Side-chain substitutions in a minibinder against an Anaerobacillus cytosolic protein

The surface covered by the binder combined a short helix near the target's N terminus, the loop that followed it, and the face of a sheet where hydrophobic side chains lay among charged ones. The target was a cytosolic protein from Anaerobacillus, or possibly one domain of it, and the binder was a 72-residue minibinder. No binder described here was made or assayed, and all structures and binding effects were computed.

Target sequence: MGIKDKINKYISAHTETKEKHVDKELQTRYYKTMKDKSFNELLNIFHQNSNFKVKSSSVDRGEIIVDGIGKKRIFVIATVVMVAPNRTAIDFAVTTETVLPMDFGYSATVIKSLYQKVDQQLEYVGSGLGDQLMK

Starting binder sequence: DTMNVLFKAPRGDEDALREAVAGLPPEVADLAIDALRDGRDEAEMDVEGATVRAILFDDDNRTWVVFRIADN

In silico complex, binder last:
Amino acid sequence: MGIKDKINKYISAHTETKEKHVDKELQTRYYKTMKDKSFNELLNIFHQNSNFKVKSSSVDRGEIIVDGIGKKRIFVIATVVMVAPNRTAIDFAVTTETVLPMDFGYSATVIKSLYQKVDQQLEYVGSGLGDQLMK
Amino acid sequence: DTMNVLFKAPRGDEDALREAVAGLPPEVADLAIDALRDGRDEAEMDVEGATVRAILFDDDNRTWVVFRIADN
């Protein structure tokens, strides 16, 4: 019995992007850009929305931690990883404050909205490219 | 896959947070309490083949803790 089995009964409503997500809109997105530029654009996106408060950011770790108050209280982690020259992956994880272990798609909707804003500022090149770019 | 769990307590109230997380394995509960006591925003440990990360968020009234559990 692993640690996840011991904690599973407390699981929260949460959506996270990944390379091989069954929902193609929640697959890791890749952009034609350098890490620092993509990181700064993410900071701008969060700072421009008064419902988000950037708690911490580290360009070295490629991580921005954000708390948000929209329809529901949310906690966002944005991750930026440059996987090749001018190829940067952006991922989001959103946890929603709710008494239920689900949020009826709210955290996924937040992620999709964030990706739409990123797509307006950076050149999208594809989703789920991790296997291709690691060769 | 990453599992997230969320807890809350009155802002800065160590005893209340300890009560809120008391059902977790002791080492996981202590991770959050030690971070709160030390004034750290986060802490992590490896336990039973996973990385457990506790991230503390304060607002005016609450301390929130997100535990993220990811397989190694």

In the starting model, the binder's first strand ran alongside target S12, and its sheet lay over target I65, F75 and I77. Binder L24, P25 and V28 gathered around target I7. Each trial was compared with the parent sequence, meaning the best design up to that point.

Trial 1 made D1G+E42H+E48Q, removing acidic side chains that had formed salt bridges: binder D1 with target K18, E42 with target R61, and E48 with target K6. Introduced into the parent sequence, the substitutions produced a predicted loss in binding. The variant could not be placed reliably on the target. Weaker electrostatic attraction was a plausible cause, though no single substitution could be blamed.

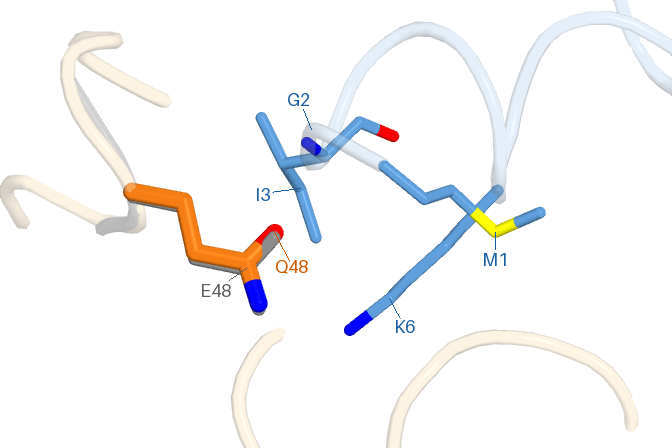
E48Q overlaid on the parent pose near target M1, G2, I3 and K6, with the old side chain gray, the new one orange and target residues blue. Dashes in these pictures mark polar contacts in a single prediction; the text counts only contacts that most of the models share.

Trial 2 made E42R. Binder E42, on the second strand, paired with target R61 but also lay near the like-charged target E63. The sequence containing E42R was predicted to bind more loosely, and its position on the target was uncertain. Arginine might have paired with E63, but repulsion from R61 perhaps mattered more.

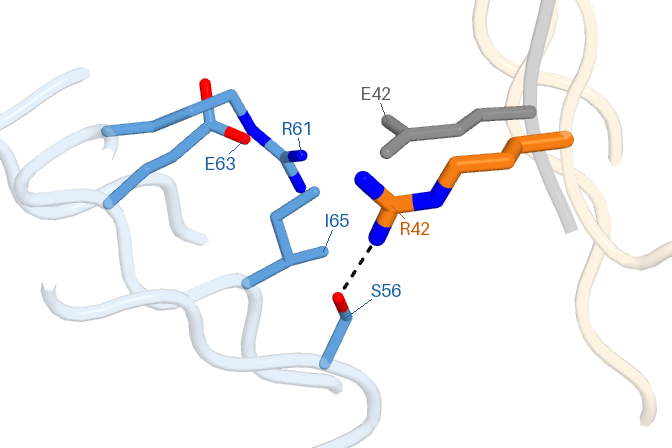
E42R beside target S56, R61, E63 and I65.

Trial 3 made R68K on the fourth strand, where the arginine formed a salt bridge with target E16 and rested against target I77. With R68K, the binder ended up binding worse in the prediction, and no dependable complex emerged. Lysine kept the charge, so the site probably also drew on arginine's longer reach or its flat guanidinium group.

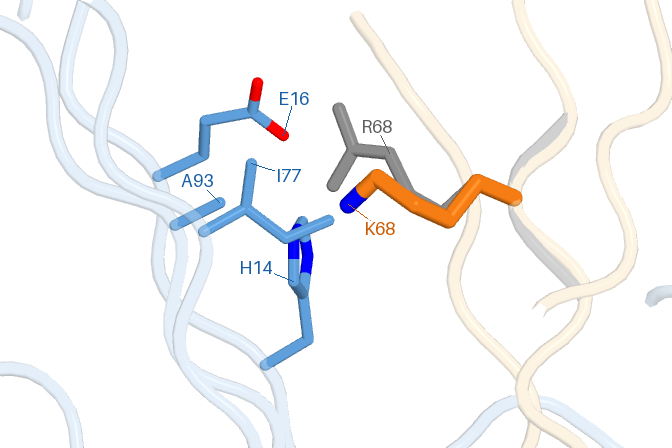
R68K overlaid on the parent pose near target H14, E16, I77 and A93.

Trial 4 made M45I at a second-strand position that had no consistent contact with the target. Carrying M45I, the binder was predicted to be about as strong as the parent sequence, which was retained. Isoleucine also stayed clear of the target, and exchanging hydrophobic residues away from the interface apparently mattered little.

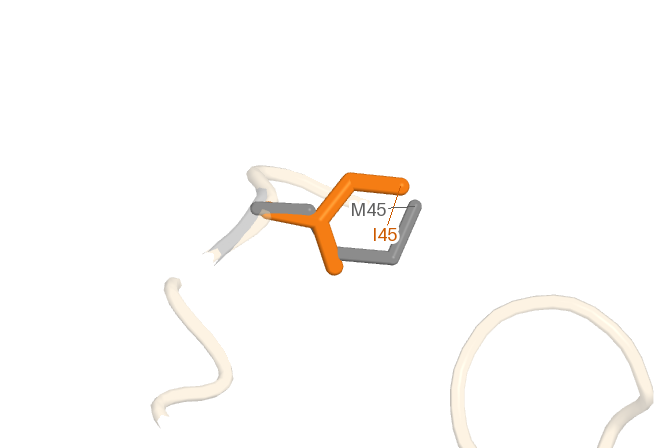
M45I, with no target residue close enough to be drawn.

Trial 5 made L24F in a binder loop, where leucine nestled against target I7 and Y10. The computed effect of L24F on binding, judged against the parent sequence, was a reduction. The model gave no trustworthy arrangement of the two proteins. A rigid aromatic ring may have been too bulky for the space leucine filled.

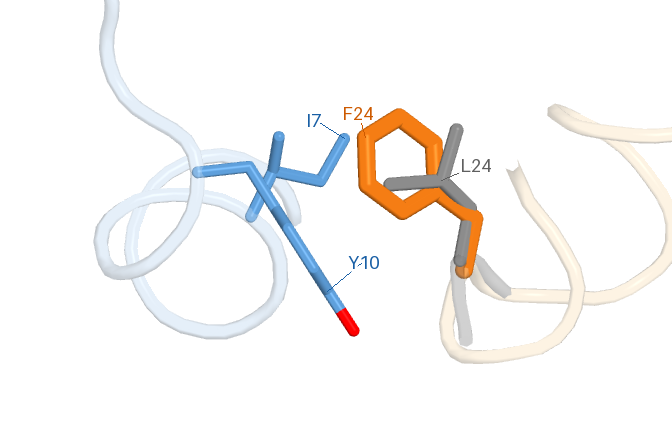
L24F overlaid on the parent pose near target I7 and Y10.

Trial 6 made T2D+L56G+A70R. Binder T2 only grazed target K4, H14 and E16, A70 brushed target K4, and the backbone of L56 hydrogen-bonded to target K55. This variant was expected to bind the target worse, and its binding mode was unresolved. Aspartate near E16 and arginine near K4 could each have met repulsion, while glycine could have loosened the third strand. These possibilities could not be separated.

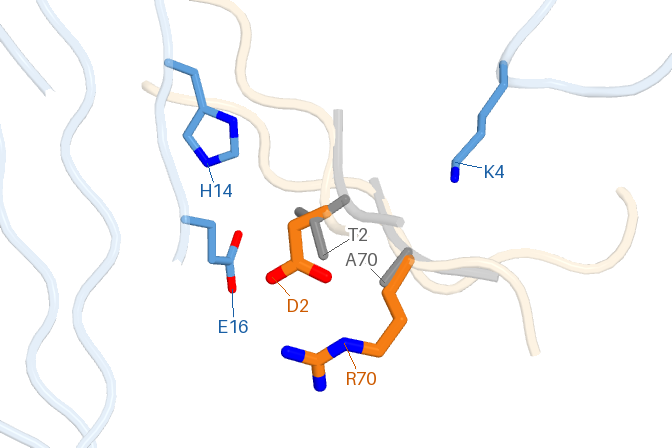
T2D and A70R overlaid on the parent pose near target K4, H14 and E16.

Trial 7 made F57Y on the third strand, where the phenyl ring lay against target K55, I65, D67 and F75. Introduced into the parent sequence, F57Y produced a loss in predicted binding, with no reliable placement. The site may have lacked room for the hydroxyl, or buried it without a suitable partner.

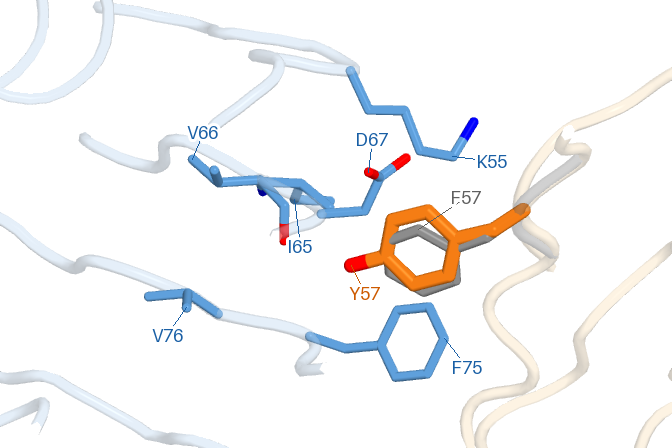
F57Y overlaid on the parent pose near target K55, I65, V66, D67, F75 and V76.

Trial 8 made V28K+D59P+R68E. Binder V28, in the second helix, touched target I3 and I7, while D59 paired with target R73 and R68 with target E16. The sequence containing these substitutions bound far more loosely in the prediction, and no convincing complex was found. The set brought a charge to a hydrophobic patch, removed an acid beside R73 and turned another acid toward E16. Any of these could have contributed.

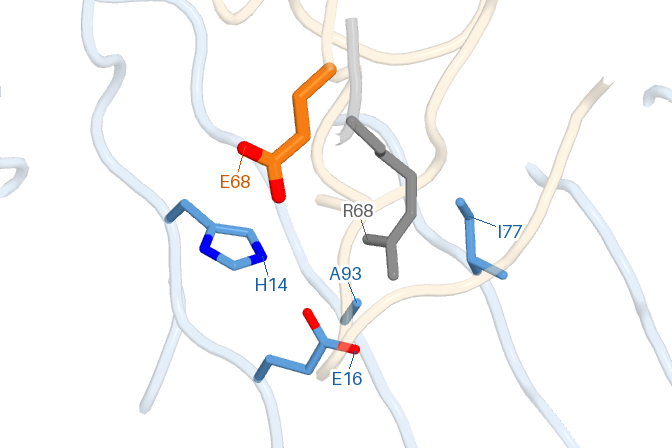
R68E overlaid on the parent pose near target H14, E16, I77 and A93.

Trial 9 made M3H+M45I+W64Y. Binder M3, on the first strand, touched target K4, N8 and I11, M45 lay away from the interface, and W64, on the fourth strand, contacted target R73, F75 and E97. With these substitutions, the binder ended up with far better predicted binding, and the variant became the parent sequence.

H3 touched only target N8, and I45 remained out of contact, while Y64 kept the tryptophan's partners. Elsewhere, binder E27 reached target I3 and V52 reached target I7. Backbone hydrogen bonds from binder D1 to target K4 and from N4 to target S12 disappeared, as did the contact of V5 with target I7. These shifts did not readily explain so large a gain. Since M45I alone had been neutral, the other substitutions were likelier sources, but neither was isolated.

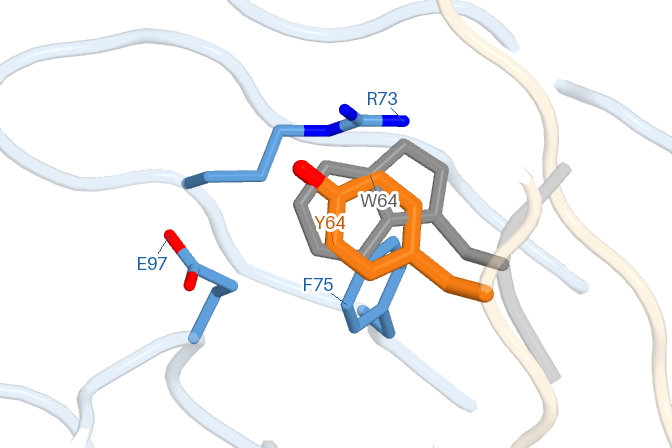
W64Y beside target R73, F75 and E97.

Trial 10 made F7Y on the first strand, where the phenylalanine leaned on target Y10. Carrying F7Y, the binder was predicted to be much weaker than the parent sequence, and it could not be positioned with any certainty. Only a hydroxyl had been added, which suggested a snug, nonpolar environment for the ring.

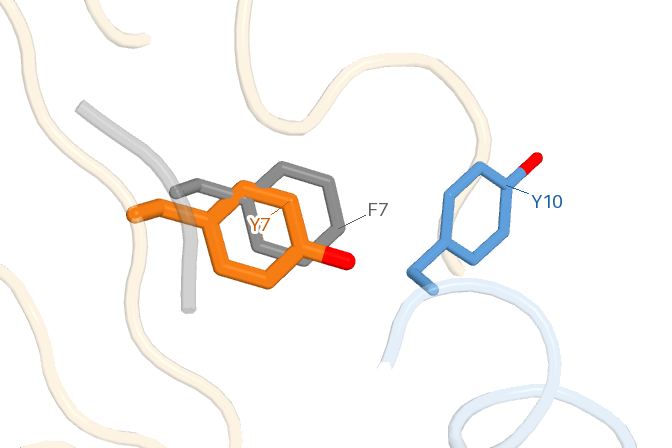
F7Y beside target Y10.

Trial 11 made F7W, replacing the same ring next to target Y10 with an indole. The modelled effect of F7W on binding was a large reduction, again without a dependable complex. Both replacements were larger than phenylalanine and carried a polar group, so either property might have disturbed the contact with Y10 or the binder's own packing.

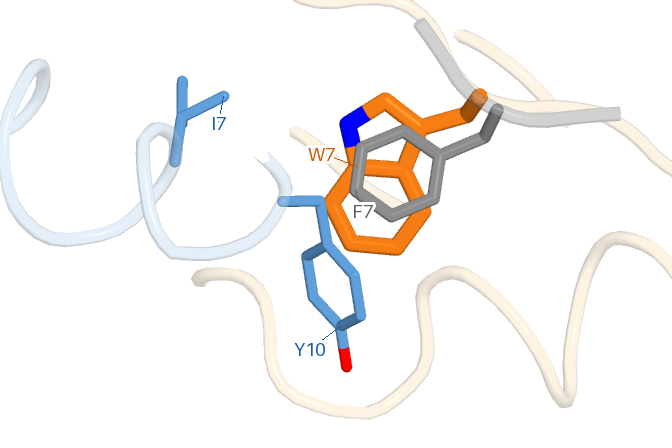
F7W beside target I7 and Y10.

Trial 12 made F57W at the ring seated among target K55, I65, D67 and F75. The F57W variant was predicted to bind the target far worse, and its placement was doubtful. Together with F57Y, this suggested that the site had little tolerance for a larger or more polar ring.

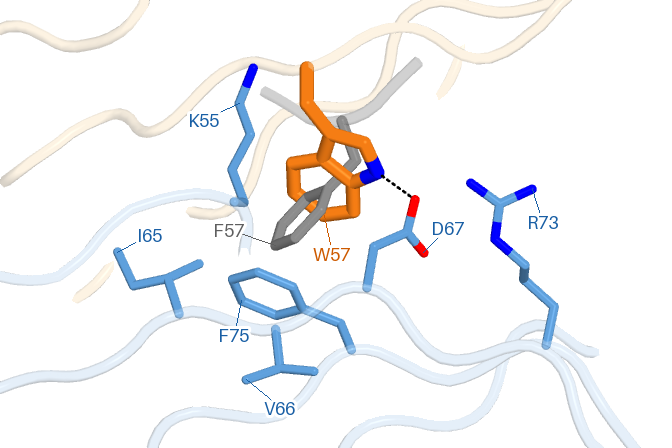
F57W beside target K55, I65, V66, D67, R73 and F75.

Trial 13 made L6I+V28E+D71N. Binder L6 contacted target F75 and E97 and hydrogen-bonded through its backbone to target S12, V28 touched target I7, and D71 paired with target K4. Introduced into the parent sequence, the set produced a large predicted loss in binding and left the binding mode unclear. Altered branching at position 6, a charge beside I7 and a missing salt bridge were all possible causes.

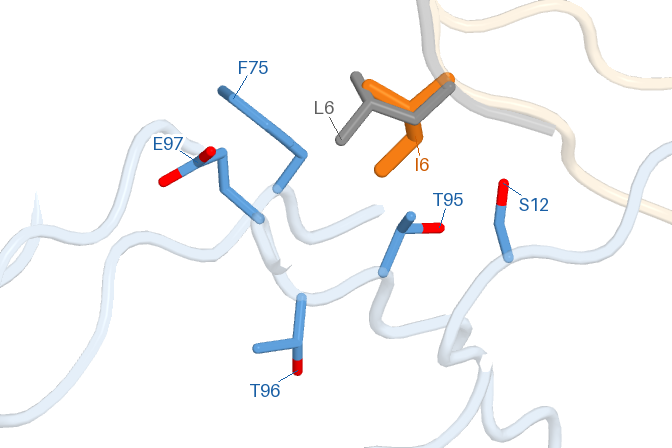
L6I overlaid on the parent pose near target S12, F75, T95, T96 and E97.

Trial 14 made L24M at the leucine lying against target I7 and Y10. The sequence containing L24M was predicted to bind with about unchanged tightness and was not carried forward. Methionine kept both partners, although binder V28 lost touch with target I7 and I69 with target K4. A flexible chain of similar volume seemed to fit where phenylalanine had not.

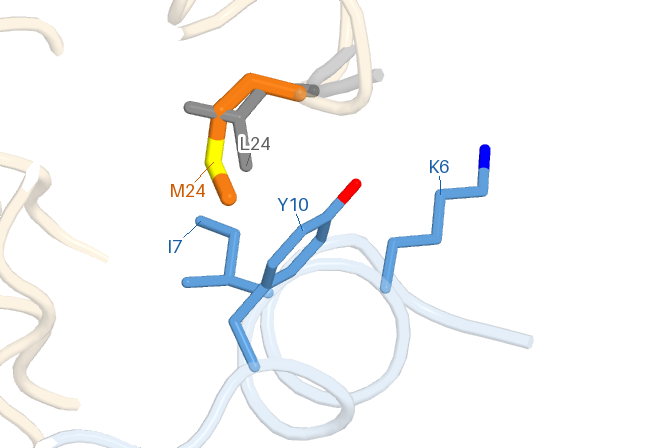
L24M beside target K6, I7 and Y10.

Trial 15 made V5H on the first strand, where valine touched target Y10. With V5H, the binder ended up binding worse in the model. Histidine contacted target I7 and N8 and hydrogen-bonded to N8 and the backbone of Y10. Meanwhile, the backbone hydrogen bond to target S12 passed from binder L6 to N4. The new polar contacts may not have repaid the lost packing on Y10 and the disturbance of the strand.

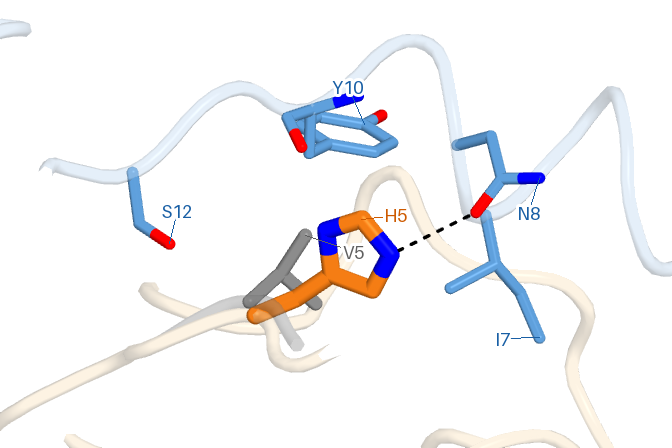
V5H beside target I7, N8, Y10 and S12.

Trial 16 made V66L on the fourth strand, where valine rested against target F75. Carrying V66L, the binder was predicted to be stronger, and it became the parent sequence. Leucine contacted target T95 instead, while binder D1 gained a salt bridge with target K18 and N4 a hydrogen bond with target H14. The longer side chain probably filled the space over the target's sheet better and may have helped seat the neighbouring first strand.

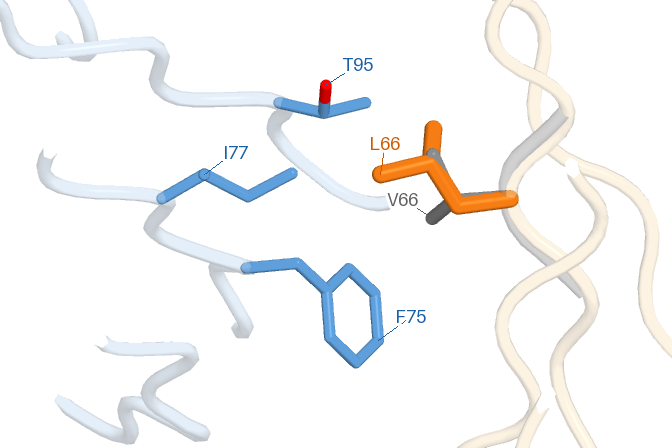
V66L beside target F75, I77 and T95.

Trial 17 made V5L+F57V+Y64F. Binder V5 touched target Y10, F57 lay among target K55, I65, D67 and F75, and Y64 contacted target R73, F75 and E97. Their combined effect on predicted binding was a reduction.

L5 added a contact with target I7 and F64 kept the tyrosine's partners, but V57 no longer reached target I65. Binder L24 and V28 both lost target I7, H3 lost target N8, and R62 approached the like-charged target R73. New bonds from binder N4 to target S12 and from E48 to target K6 evidently did not compensate. Poorer hydrophobic packing was a reasonable explanation, though it could not be assigned to one substitution.

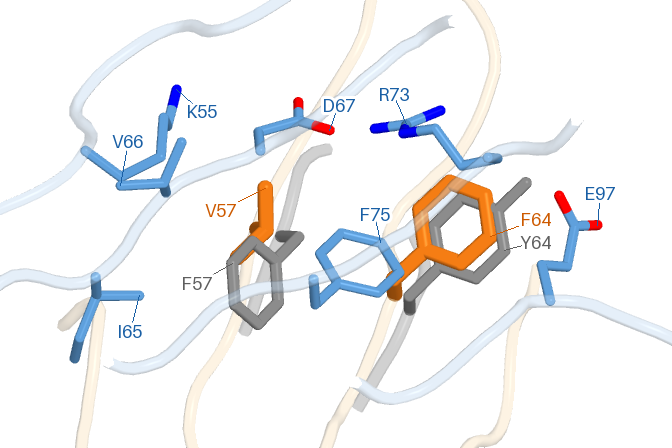
F57V and Y64F beside target K55, I65, V66, D67, R73, F75 and E97.

Trial 18 made T2S near the binder's N terminus, where threonine by then hydrogen-bonded to target E16. The T2S variant was expected to bind about equally well, and the parent sequence was kept. Serine preserved the hydrogen bond, while binder V28 lost contact with target I3. The threonine's methyl group appeared dispensable.

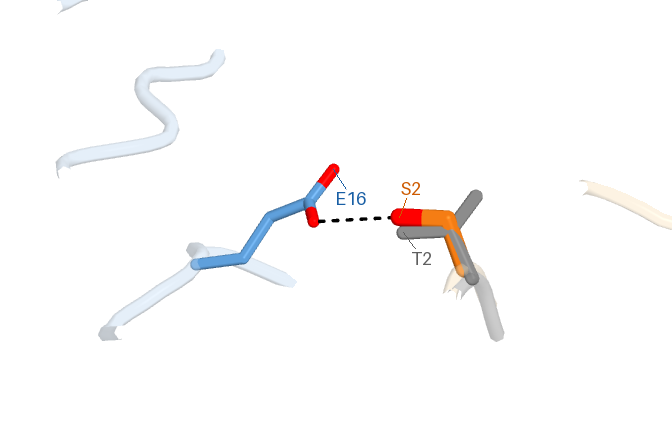
T2S beside target E16.

Trial 19 made E42D, shortening the acid that paired with target R61. Introduced into the parent sequence, E42D produced a predicted gain in binding and was carried forward. Aspartate gave up the R61 salt bridge and lay near the like-charged target E63, while binder E48 gained a salt bridge with target K6. The local contacts did not explain the gain, but they suggested that the R61 bridge was not essential.

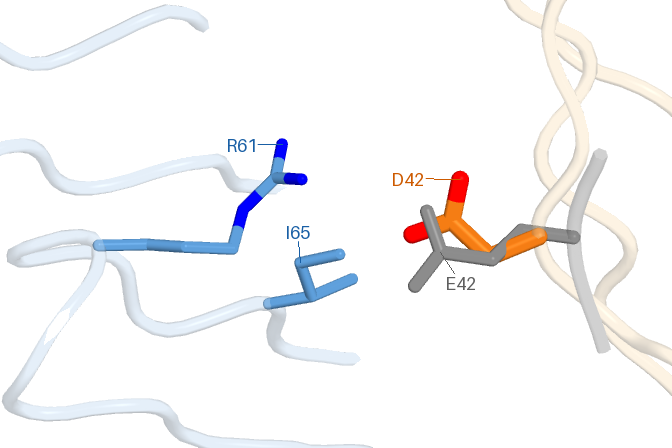
E42D beside target R61 and I65.

The best design overall carried M3H+E42D+M45I+W64Y+V66L. It was predicted to bind far better than the starting design, and its interface was modelled with confidence.

Final binder sequence: DTHNVLFKAPRGDEDALREAVAGLPPEVADLAIDALRDGRDDAEIDVEGATVRAILFDDDNRTYVLFRIADN

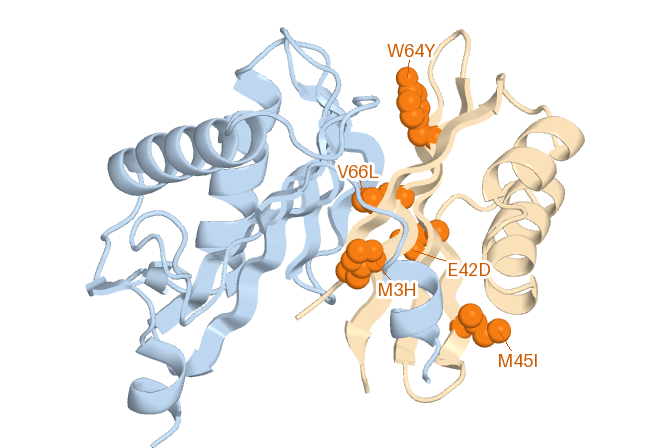
The whole final complex, with the target pale blue, the binder pale orange and side chains that differ from the start shown as orange spheres.

The predictions favored closely fitted hydrophobic side chains at the heart of this interface. Target I7 and Y10 were best served by binder V5, F7 and leucine or methionine at 24, with P25 and V28 covering target I3 and I7. Over the target's sheet, the predictions favored F57 against I65 and F75, and L66 against T95, with L6 nearby. H3 and Y64 belonged to the largest gain, although their separate contributions remained unknown.

Around these positions, the favored design offered arginine at 68 to target E16, a small hydroxyl side chain at 2, and aspartate at 42. It also kept acids at 48, 59 and 71 facing target K6, R73 and K4, each changed only alongside other substitutions. The predictions argued against larger or more polar rings at 7 and 57, phenylalanine at 24, histidine at 5, arginine at 42 and lysine at 68, and more tentatively against a charge at 28.